# Tuning a helical minibinder against an SseB-like protein

A greasy groove edged with charges poses an awkward chemical problem: a binder must fill the nonpolar floor without crowding it, while finding partners for polar groups that lose their water. The groove here belonged to a type III secretion system (T3SS) SseB-like protein from Pseudonocardiaceae, possibly a single domain of it.

Target sequence: MRLDLPDAVRPLPLDDPDRAVAEFAGVIGDLRDVPAGAAADLEALAAEGVDAALREGAVLMAVVTPEGADPALLTGVALAVPPTWDLETADRVRDSVEETGGPDVRETVVVESAVGPAVVAQRVPGVEQAREGRPAVVQLQAFIPDPASGRMLLLTLASPSSRGWAAHQALFTRMVASARPSGDTEPVQRPRPAPVPPPDDDESFENHTFRL

Starting minibinder: MESFYKKKKKKLKKEAKKIYKKLQKQLYKIKDKMKKDDGDDDDDDISFLYLIYYLKFQFYEVKEYKEQFKFMGK

Predicted structure:
């Protein structure tokens, strides 16, 4: 399965944890006026985030900075599911999301995608967030089937506030809508023997393609 | 089987609370070292750091989905 990542999405290199930590800390430092005395604490906090993602097997971690909106954090996790994904399966996933999230889940919808029915959920801070003592964030989740692998991709976009939330919603919707089978434009199934020199600047696309 | 699942969920909640308290201490250390009054919305500068806390709780929720989805196609 492939997704297009809009320009505002900056993926962290999870295959190189030390670099991922440095980049995450650097992005946080650019968003803040961080004094020199806090730099080590900032890096330690960035490492806690990257380590959590790696321990949970995250396949995507990105900082999202849409224009006019608060920065957000995007993660992707691959989950194992039955090989058959139909509307009944999507409805069961929706039920699980509503059960797990409780009243803080404001909306769950099943949307058609090129890889099958996807489940999209919005959650806002509420009684479950307060009961659990969790930070107040607004979030979107998408459960996108990957029939070729018998798995699904769970995308989560979280922002510390609703400032500019329409931009986050639009960006997230574009990512989910871009989901498609990996083989639709590249019939070769094995890695190319060497990266053919990339043609010039065509990588300025949408601008990245994420592969599950 | 129900009792075993509830015990596992309660254990995961306890672990999440421990990690949350540790991260909260780390966040407050950074907040104390930062300029708290940067001349506008005082919470904007640290609100993104709260997402790192949330990331830990989010992954505990992912573990719940992994458990629930084990039975969905079986």
């Amino acid at each position: 399965m492939r997704l297009d990542l809009p320009d505002a999405v900056r993926p962290l290199p999870l295959d190189d944890p030390d670099r991922a930590v440095a980049e995450f800390a650097g992005v946080i430092g650019d968003l803040r006026d961080v004094p020199a005395g806090a730099a080590a604490d900032l890096e330690a906090l960035a490492a806690e985030g990257v380590d959590a993602a790696l321990r949970e097997g995250a396949v995507l971690m990105a900082v999202v900075t849409p224009e006019g909106a608060d920065p957000a954090l995007l993660t992707g996790v691959a989950l194992a599911v039955p090989p058959t994904w139909d509307l009944e399966t999507a409805d069961r996933v929706r039920d699980s999301v509503e059960e797990t999230g409780g009243p803080d889940v404001r909306e769950t919808v099943v949307v058609e995608s090129a890889v099958g029915p996807a489940v999209v959920a919005q959650r806002v801070p509420g009684v479950e967030q307060a009961r659990e003592g969790r930070p107040a964030v607004v979030q979107l989740q998408a459960f996108i089937p990957d029939p070729a692998s018998g798995r699904m991709l769970l995308l989560t976009l979280a922002s510390p506030s609703s400032r500019g939330w329409a931009a986050h919603q639009a960006l997230f919707t574009r990512m989910v809508a871009s989901a498609r089978p990996s083989g639709d434009t590249e019939p070769v199934q094995r890695p190319r023997p060497a990266p053919v020199p990339p043609p010039d600047d065509d990588e300025s696309f949408e601008n990245h393609t994420f592969r599950l | 089987m129900e009792s075993f699942y509830k015990k596992k969920k309660k254990k995961l909640k306890k672990e999440a609370k421990k990690i949350y308290k540790k991260l909260q201490k780390q966040l407050y250390k950074i907040k104390d070292k930062m300029k708290k009054d940067d001349g506008d919305d005082d919470d904007d500068d640290i609100s993104f750091l709260y997402l790192i806390y949330y990331l830990k709780f989010q992954f505990y929720e992912v573990k719940e989905y992994k458990e629930q989805f084990k039975f969905m196609g079986k």

The binder's second helix lay along the groove, with its first helix at the rim. All structures were models, and their effects on binding were computed, not measured.

Each round altered the current lead, initially the starting design, and was compared with it. Mutated residues always belong to the binder, and the residues they touch to the target.

## The central groove and its rim

Round 1 introduced F59Y/V62A/F69E. Phe59 had rested against Ala52, Ala53 and Val77, Val62 had grazed Val77, and Phe69 had sat among Leu79, Val93, Phe143 and Met152. The predicted effect was strongly negative. No reliable binding arrangement emerged, so placing a carboxylate in the oily pocket around position 69 was only a plausible culprit.

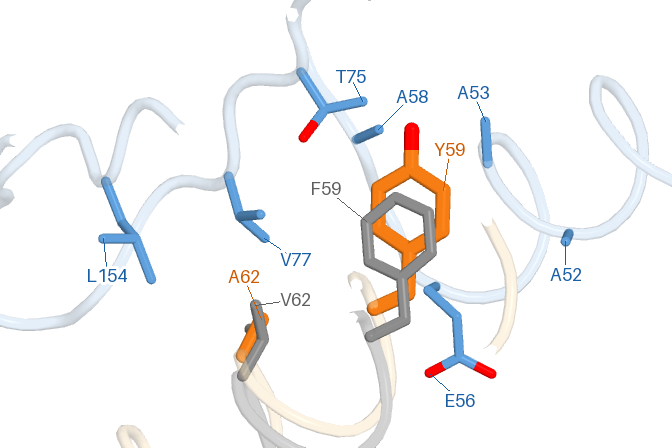
F59Y and V62A near target Ala52, Glu56 and Val77, with old side chains gray, new ones orange and target residues blue. In every panel, a dashed line is a polar contact in that particular model; the discussion ignores those that don't recur across predictions.

In round 2, K13R/Y65F altered a lysine paired with Glu132 and a tyrosine lying against Val97, Thr100, Phe143 and Leu154. Predicted binding hardly moved. Arg13 traded the salt bridge for a hydrogen bond to the Thr100 backbone, while Phe65 kept most of the ring contacts, suggesting that the hydroxyl mattered little here.

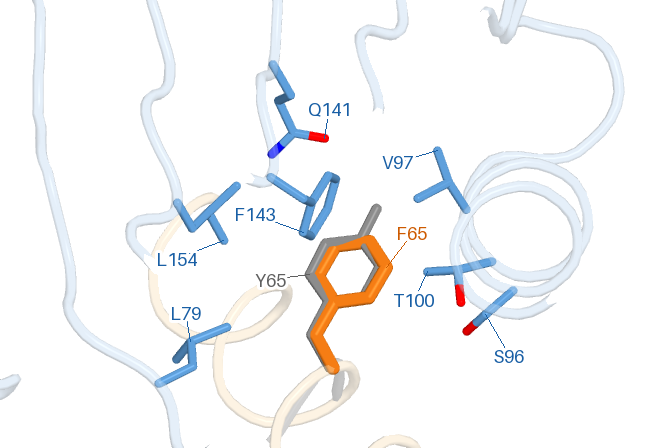
Y65F beside target Val97, Thr100 and Phe143.

Round 3 tried Y20R/L49F/F59L. Tyr20 had touched Gly133 and Pro135, Leu49 had met Leu45, and Phe59 had reached from Ala52 to Val77. The modelled interface neither improved nor deteriorated. Arg20 preserved a hydrogen bond to the Gly133 backbone, Phe49 found Ile28 and Leu42, and Leu59 covered a smaller patch. Gains and losses may have cancelled.

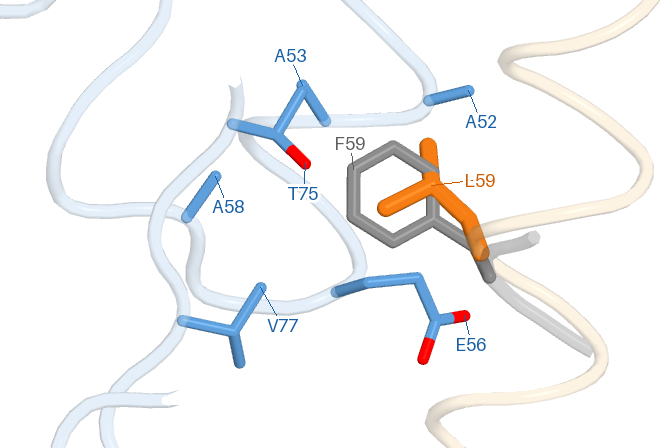
F59L near target Ala52, Ala53 and Glu56.

K13Y/Y53T, in round 4, replaced the lysine bridging to Glu132 and a ring resting on Pro135. The predicted effect was neutral. Tyr13 hydrogen-bonded to the Glu132 backbone, and Thr53 merely brushed Leu45. Neither original rim contact appeared essential.

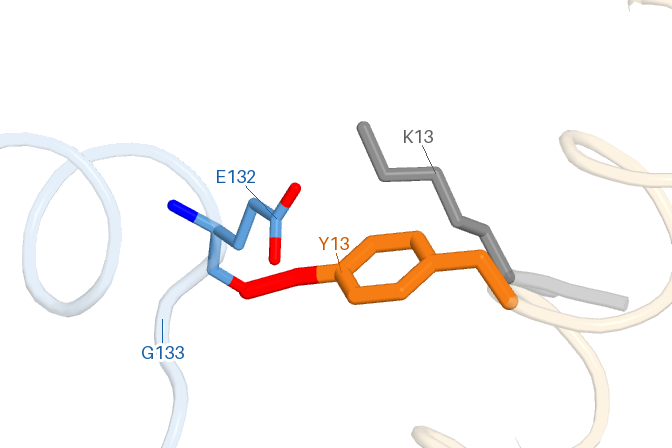
K13Y beside target Glu132 and Gly133.

## The helical wall and the floor

Round 5 combined I30V/K35M/L55A/F59I. Ile30 had touched Asp41 and Leu45, Lys35 nothing consistently, Leu55 Gly49, and Phe59 the patch around Ala53. This was an equally good predicted binder. Val30 lost Leu45 and Met35 skimmed Arg32, while Ala55 touched Phe24 and Gly49, and Ile59 kept Ala52, Ala53 and Glu56. The groove apparently tolerated less bulk at 55 and 59.

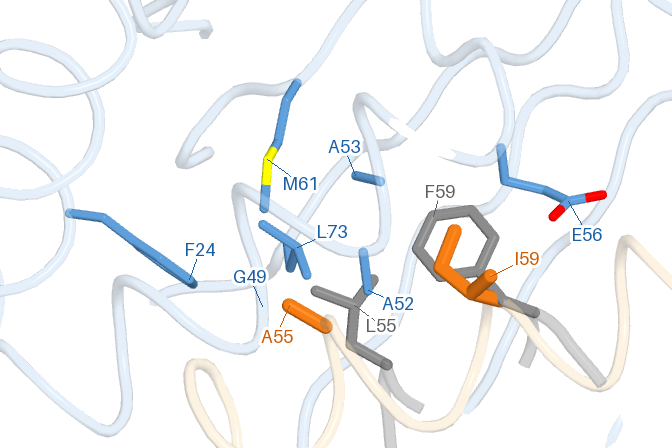
F59I and L55A near target Phe24, Gly49 and Ala53.

Round 6 brought I52L/F59M, changing an isoleucine against Phe24 and Leu45 along with the ring over Ala52, Ala53 and Val77. The pair was predicted to boost binding and became the current lead. Leu52 additionally reached Ile28, Leu42 and Ala46, whereas Met59 made the same contacts as leucine and isoleucine had. Leucine's more distant branch point may have fitted the hydrophobic wall better, though neither mutation was tested alone.

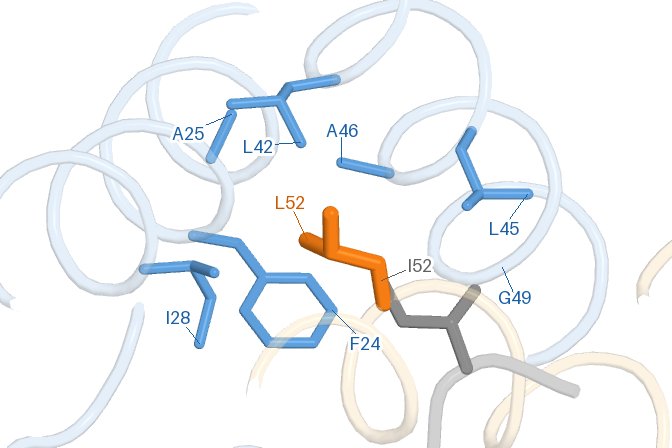
I52L among target Phe24, Ile28, Leu42, Leu45 and Ala46.

Round 7 applied D44G/L51K/Y65F. Asp44 had grazed Arg32, Leu51 had nestled among Ile28, Pro71, Ala72 and Leu73, and Tyr65 in this lead had hydrogen-bonded to Arg123 and Gln141. The modelled interface deteriorated sharply. Gly44 lost contact, Phe65 could not form those hydrogen bonds, and Lys51 bonded to the Pro71 backbone but left most of its pocket. Since Y65F had been tolerated earlier, a charge in that nonpolar pocket was the likelier problem.

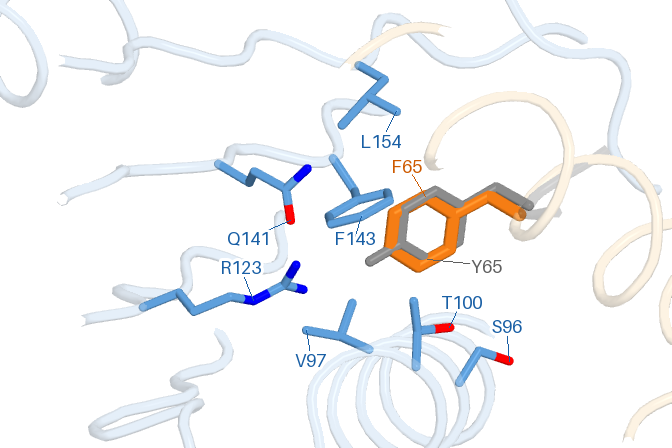
Y65F near target Arg123, Gln141 and Phe143.

In round 8 came K17R/Q26H/L51T/F69I. Lys17 had touched Glu132, Gln26 had hydrogen-bonded to Glu48, and Leu51 and Phe69 had filled their nonpolar pockets. The result was a poorer predicted binder. Arg17 and His26 largely let go, Thr51 touched only Leu73 and Ala158, and Ile69 only Met152. The cost could have been shared, but position 51 again seemed ill suited to a polar residue.

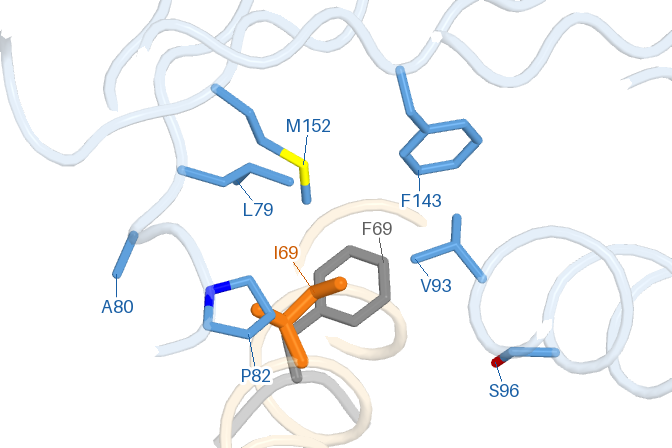
F69I near target Leu79, Val93, Phe143 and Met152.

Round 9 tested D41L/Y50E/L55A. The binder's Asp41 had lacked a stable partner, Tyr50 had spanned Pro135 and Pro160, and Leu55 had contacted Phe24, Gly49, Val50, Met61 and Leu73. The predicted effect was positive, and this variant took over as the current lead. Leu41 settled against Arg32, Glu50 retained Pro160, and Ala55 kept Phe24 and Gly49. The binder's Asp38 also met Arg32. New packing around that arginine may have helped, since L55A had earlier belonged to a neutral set.

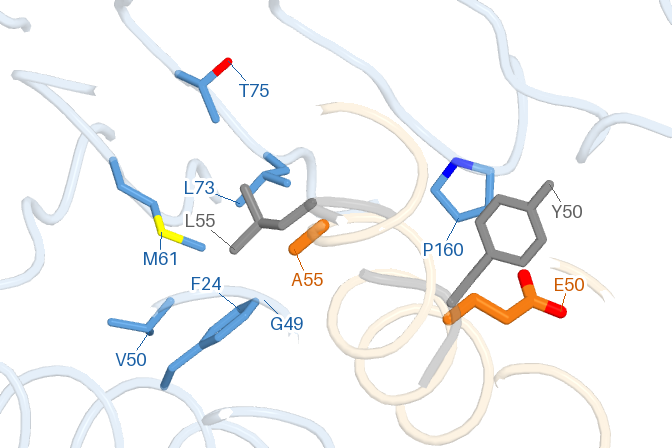
L55A and Y50E near target Phe24, Gly49 and Pro160.

## The flanking loops and the sheet

Round 10 made the mutations K33L/Y54W/V62I/K66R. Lys33 had paired with the target's Asp41, Tyr54 had lain on Pro135, Val137 and Ala158, Val62 had touched Val77, and Lys66 had paired with Glu56. Together they were predicted to diminish binding. Trp54 and Ile62 gained neighbours and Arg66 kept its own, but Leu33 gave up the salt bridge and a hydrogen bond to the Gly37 backbone. Those losses, or crowding, may have outweighed the extra packing.

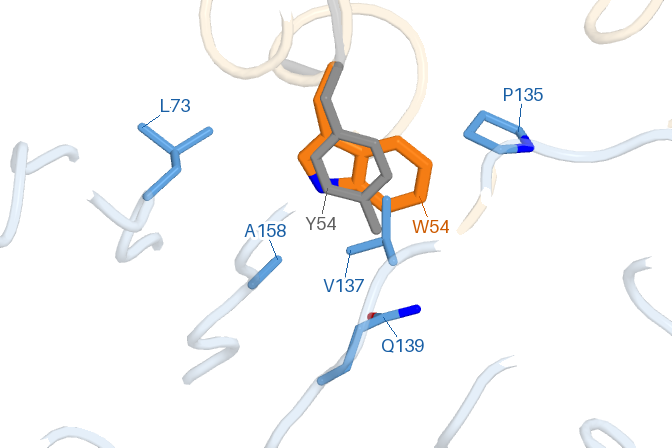
Y54W beside target Leu73, Pro135, Val137 and Gln139.

With F4E/D44R/S47A, round 11 changed a phenylalanine away from the interface, an aspartate paired with Arg163 but close to Asp70, and a serine against Pro71. The modelled interface improved, giving the next lead. Glu4 made no lasting contact, Arg44 leaned on Leu31, and Ala47 stayed on Pro71. Relief of repulsion from Asp70 may have contributed, as may alanine's preference for helices.

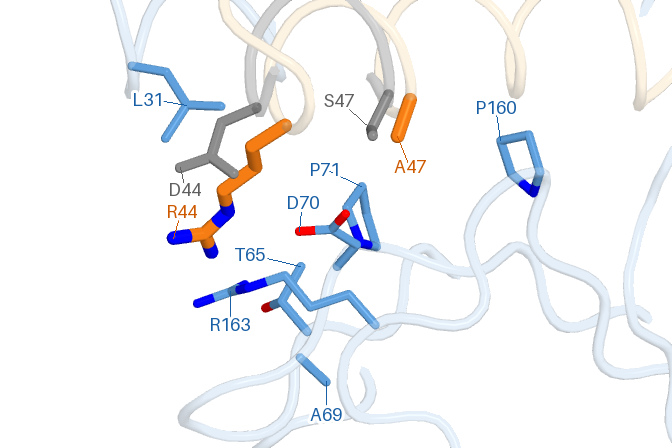
D44R and S47A near target Leu31, Asp70, Pro71 and Arg163.

Round 12 introduced I30Y/A55Q/E61V/V62W. Ile30 had contacted Asp41, Leu42 and Leu45, Ala55 had faced Phe24 and Gly49, Glu61 had bonded to Arg123 and Gln139, and Val62 had touched Val77. This was a far poorer predicted binder. Tyr30 lost both leucines and Val61 both polar partners, while Gln55 put an amide beside Met61 and Leu73, and Trp62 spread toward Ala58 and Thr75. Broken polar pairing and excess bulk were both plausible causes.

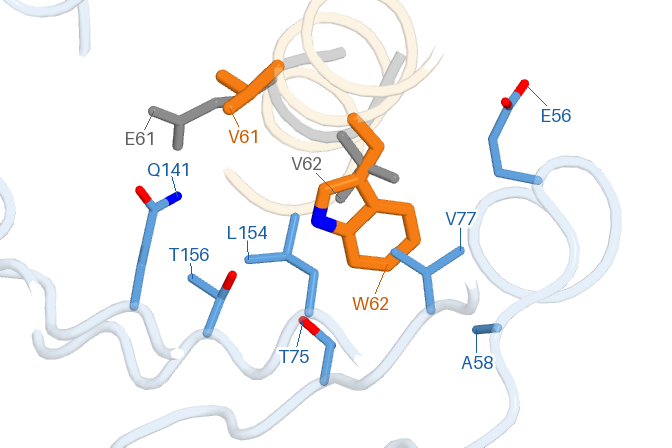
V62W and E61V near target Glu56, Thr75, Val77 and Gln141.

In round 13, L23F/M34D/R44K altered a leucine skimming Leu45 and Glu48, a methionine against Arg32, and the arginine on Leu31. The predicted effect was negative. Phe23 rested on Leu45, but Asp34 and Lys44 only grazed Pro35 and Asp70, respectively. The binder's Asp38 also lost its backbone hydrogen bond to Arg32, suggesting a looser hold on that target loop.

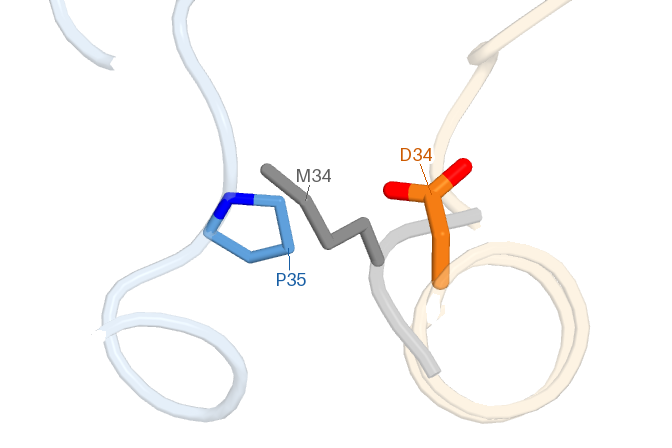
M34D near target Pro35, with the old binder superimposed on the new pose.

## Polar partners along the groove

Round 14 combined Q26R/Y54L/K56Q/F69M. Gln26 had touched Leu45, Tyr54 had lain by Pro135 and hydrogen-bonded to Gln139, Lys56 had paired with Glu48, and Phe69 had occupied the Met152 pocket. The set was predicted to boost binding and became the current lead. Arg26 took over the salt bridge to Glu48 while Gln56 hydrogen-bonded to it, a double engagement that may have helped. Leu54 kept Pro135 and Val137. Met69 touched only Met152, just as Ile69 had, so contacts alone did not distinguish those two.

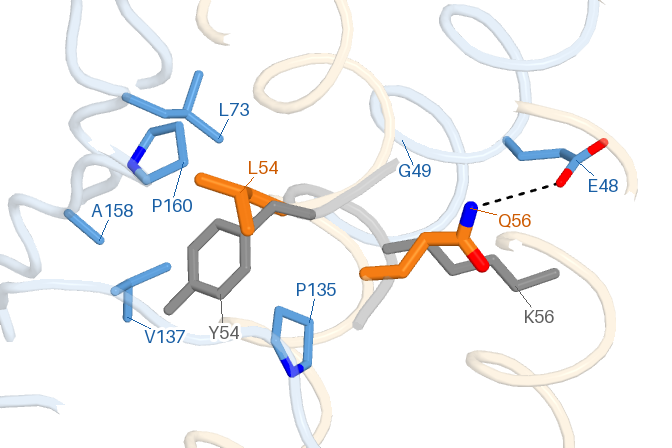
Y54L and K56Q near target Glu48, Pro135 and Val137.

Round 15 tried Q24M/D37E/D38A. Gln24 had no regular partner, Asp37 had touched Pro35, and Asp38 had formed a salt bridge with Arg32 while sitting near the like-charged Asp33. Predicted binding was essentially unchanged. Met24 stayed clear, Glu37 kept Pro35, and Ala38 preserved a backbone hydrogen bond to Arg32. Losing an attraction and a repulsion together may have evened out.

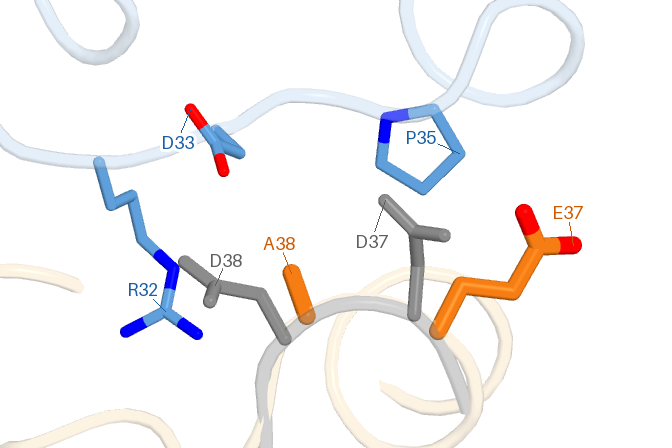
D38A and D37E beside target Arg32, Asp33 and Pro35.

L54I/Q58F/Q68P followed in round 16. Leu54 had touched Pro135 and Val137, Gln58 had hydrogen-bonded to Thr75 and the Leu73 backbone, and Gln68 had bonded to Thr100. The modelled interface deteriorated. Ile54 exchanged Pro135 for Pro160, Phe58 lay against Val137, Gln139 and Ala158, and Pro68 lost contact. Both glutamines' hydrogen bonds were gone, and proline probably strained the helix.

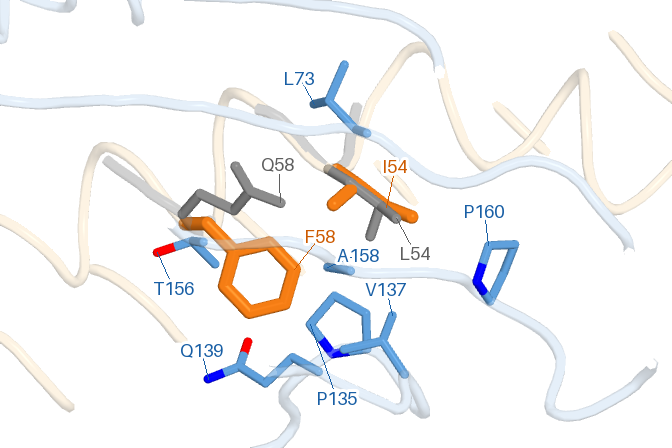
Q58F and L54I near target Leu73, Val137, Gln139 and Ala158.

Round 17 applied L52Y/A55G/Q68E. Leu52 had fitted against Phe24, Leu42 and Leu45, Ala55 against Gly49, and Gln68 had bonded to Thr100. The predicted effect was severely negative. The binder shifted, with Tyr52 retaining only Leu45 and Gly55 scarcely reaching Gly49, although Glu68 bonded to Ser96 and Thr100. An oversized ring and a helix-weakening glycine may have unseated the core.

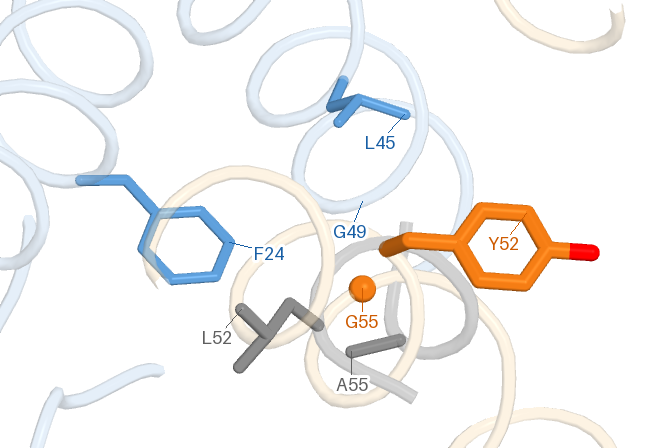
L52Y and A55G near target Phe24, Leu45 and Gly49, with the old binder superimposed on the new pose.

## What the groove wants

The round 14 design, carrying the mutations of rounds 6, 9, 11 and 14, was the best overall and a far better predicted binder than the start.

Final sequence: MESEYKKKKKKLKKEAKKIYKKLQKRLYKIKDKMKKDDGDLDDRDIAFLELLYLAQFQMYEVKEYKEQMKFMGK

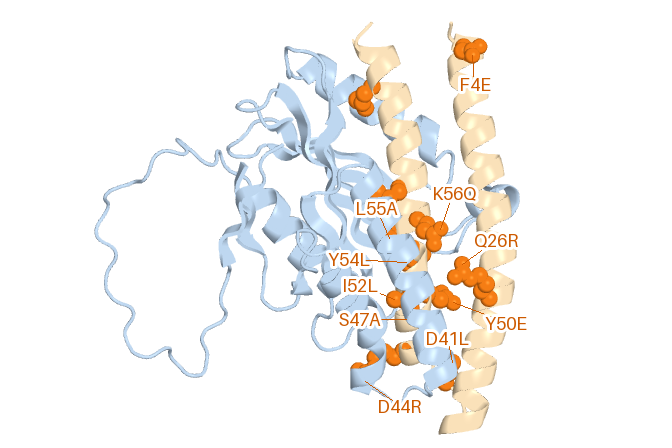
The final complex, with the target pale blue, the binder pale orange and side chains differing from the start as orange spheres.

Because mutations came in groups, individual preferences remained inferences. The predictions favored a nonpolar but modestly sized face on the binder's second helix: leucine at 51 against target Pro71, leucine at 52 against Phe24 and Leu45, leucine at 54, alanine at 55, methionine at 59 and valine at 62. The binder's Phe48, never varied, and a ring at 65 supplied aromatic packing, while 69 accepted phenylalanine or methionine.

Around this core, the models favored keeping the binder's Gln58 for target Thr75, Glu61 for Arg123, Lys33 for Asp41, and Arg26 with Gln56 for Glu48, plus packing by Met34 and Leu41 on target Arg32. They argued against polar residues at 51, charge at 69, large rings at 52 or 62, tryptophan at 54, and glycine or proline within the binding helix.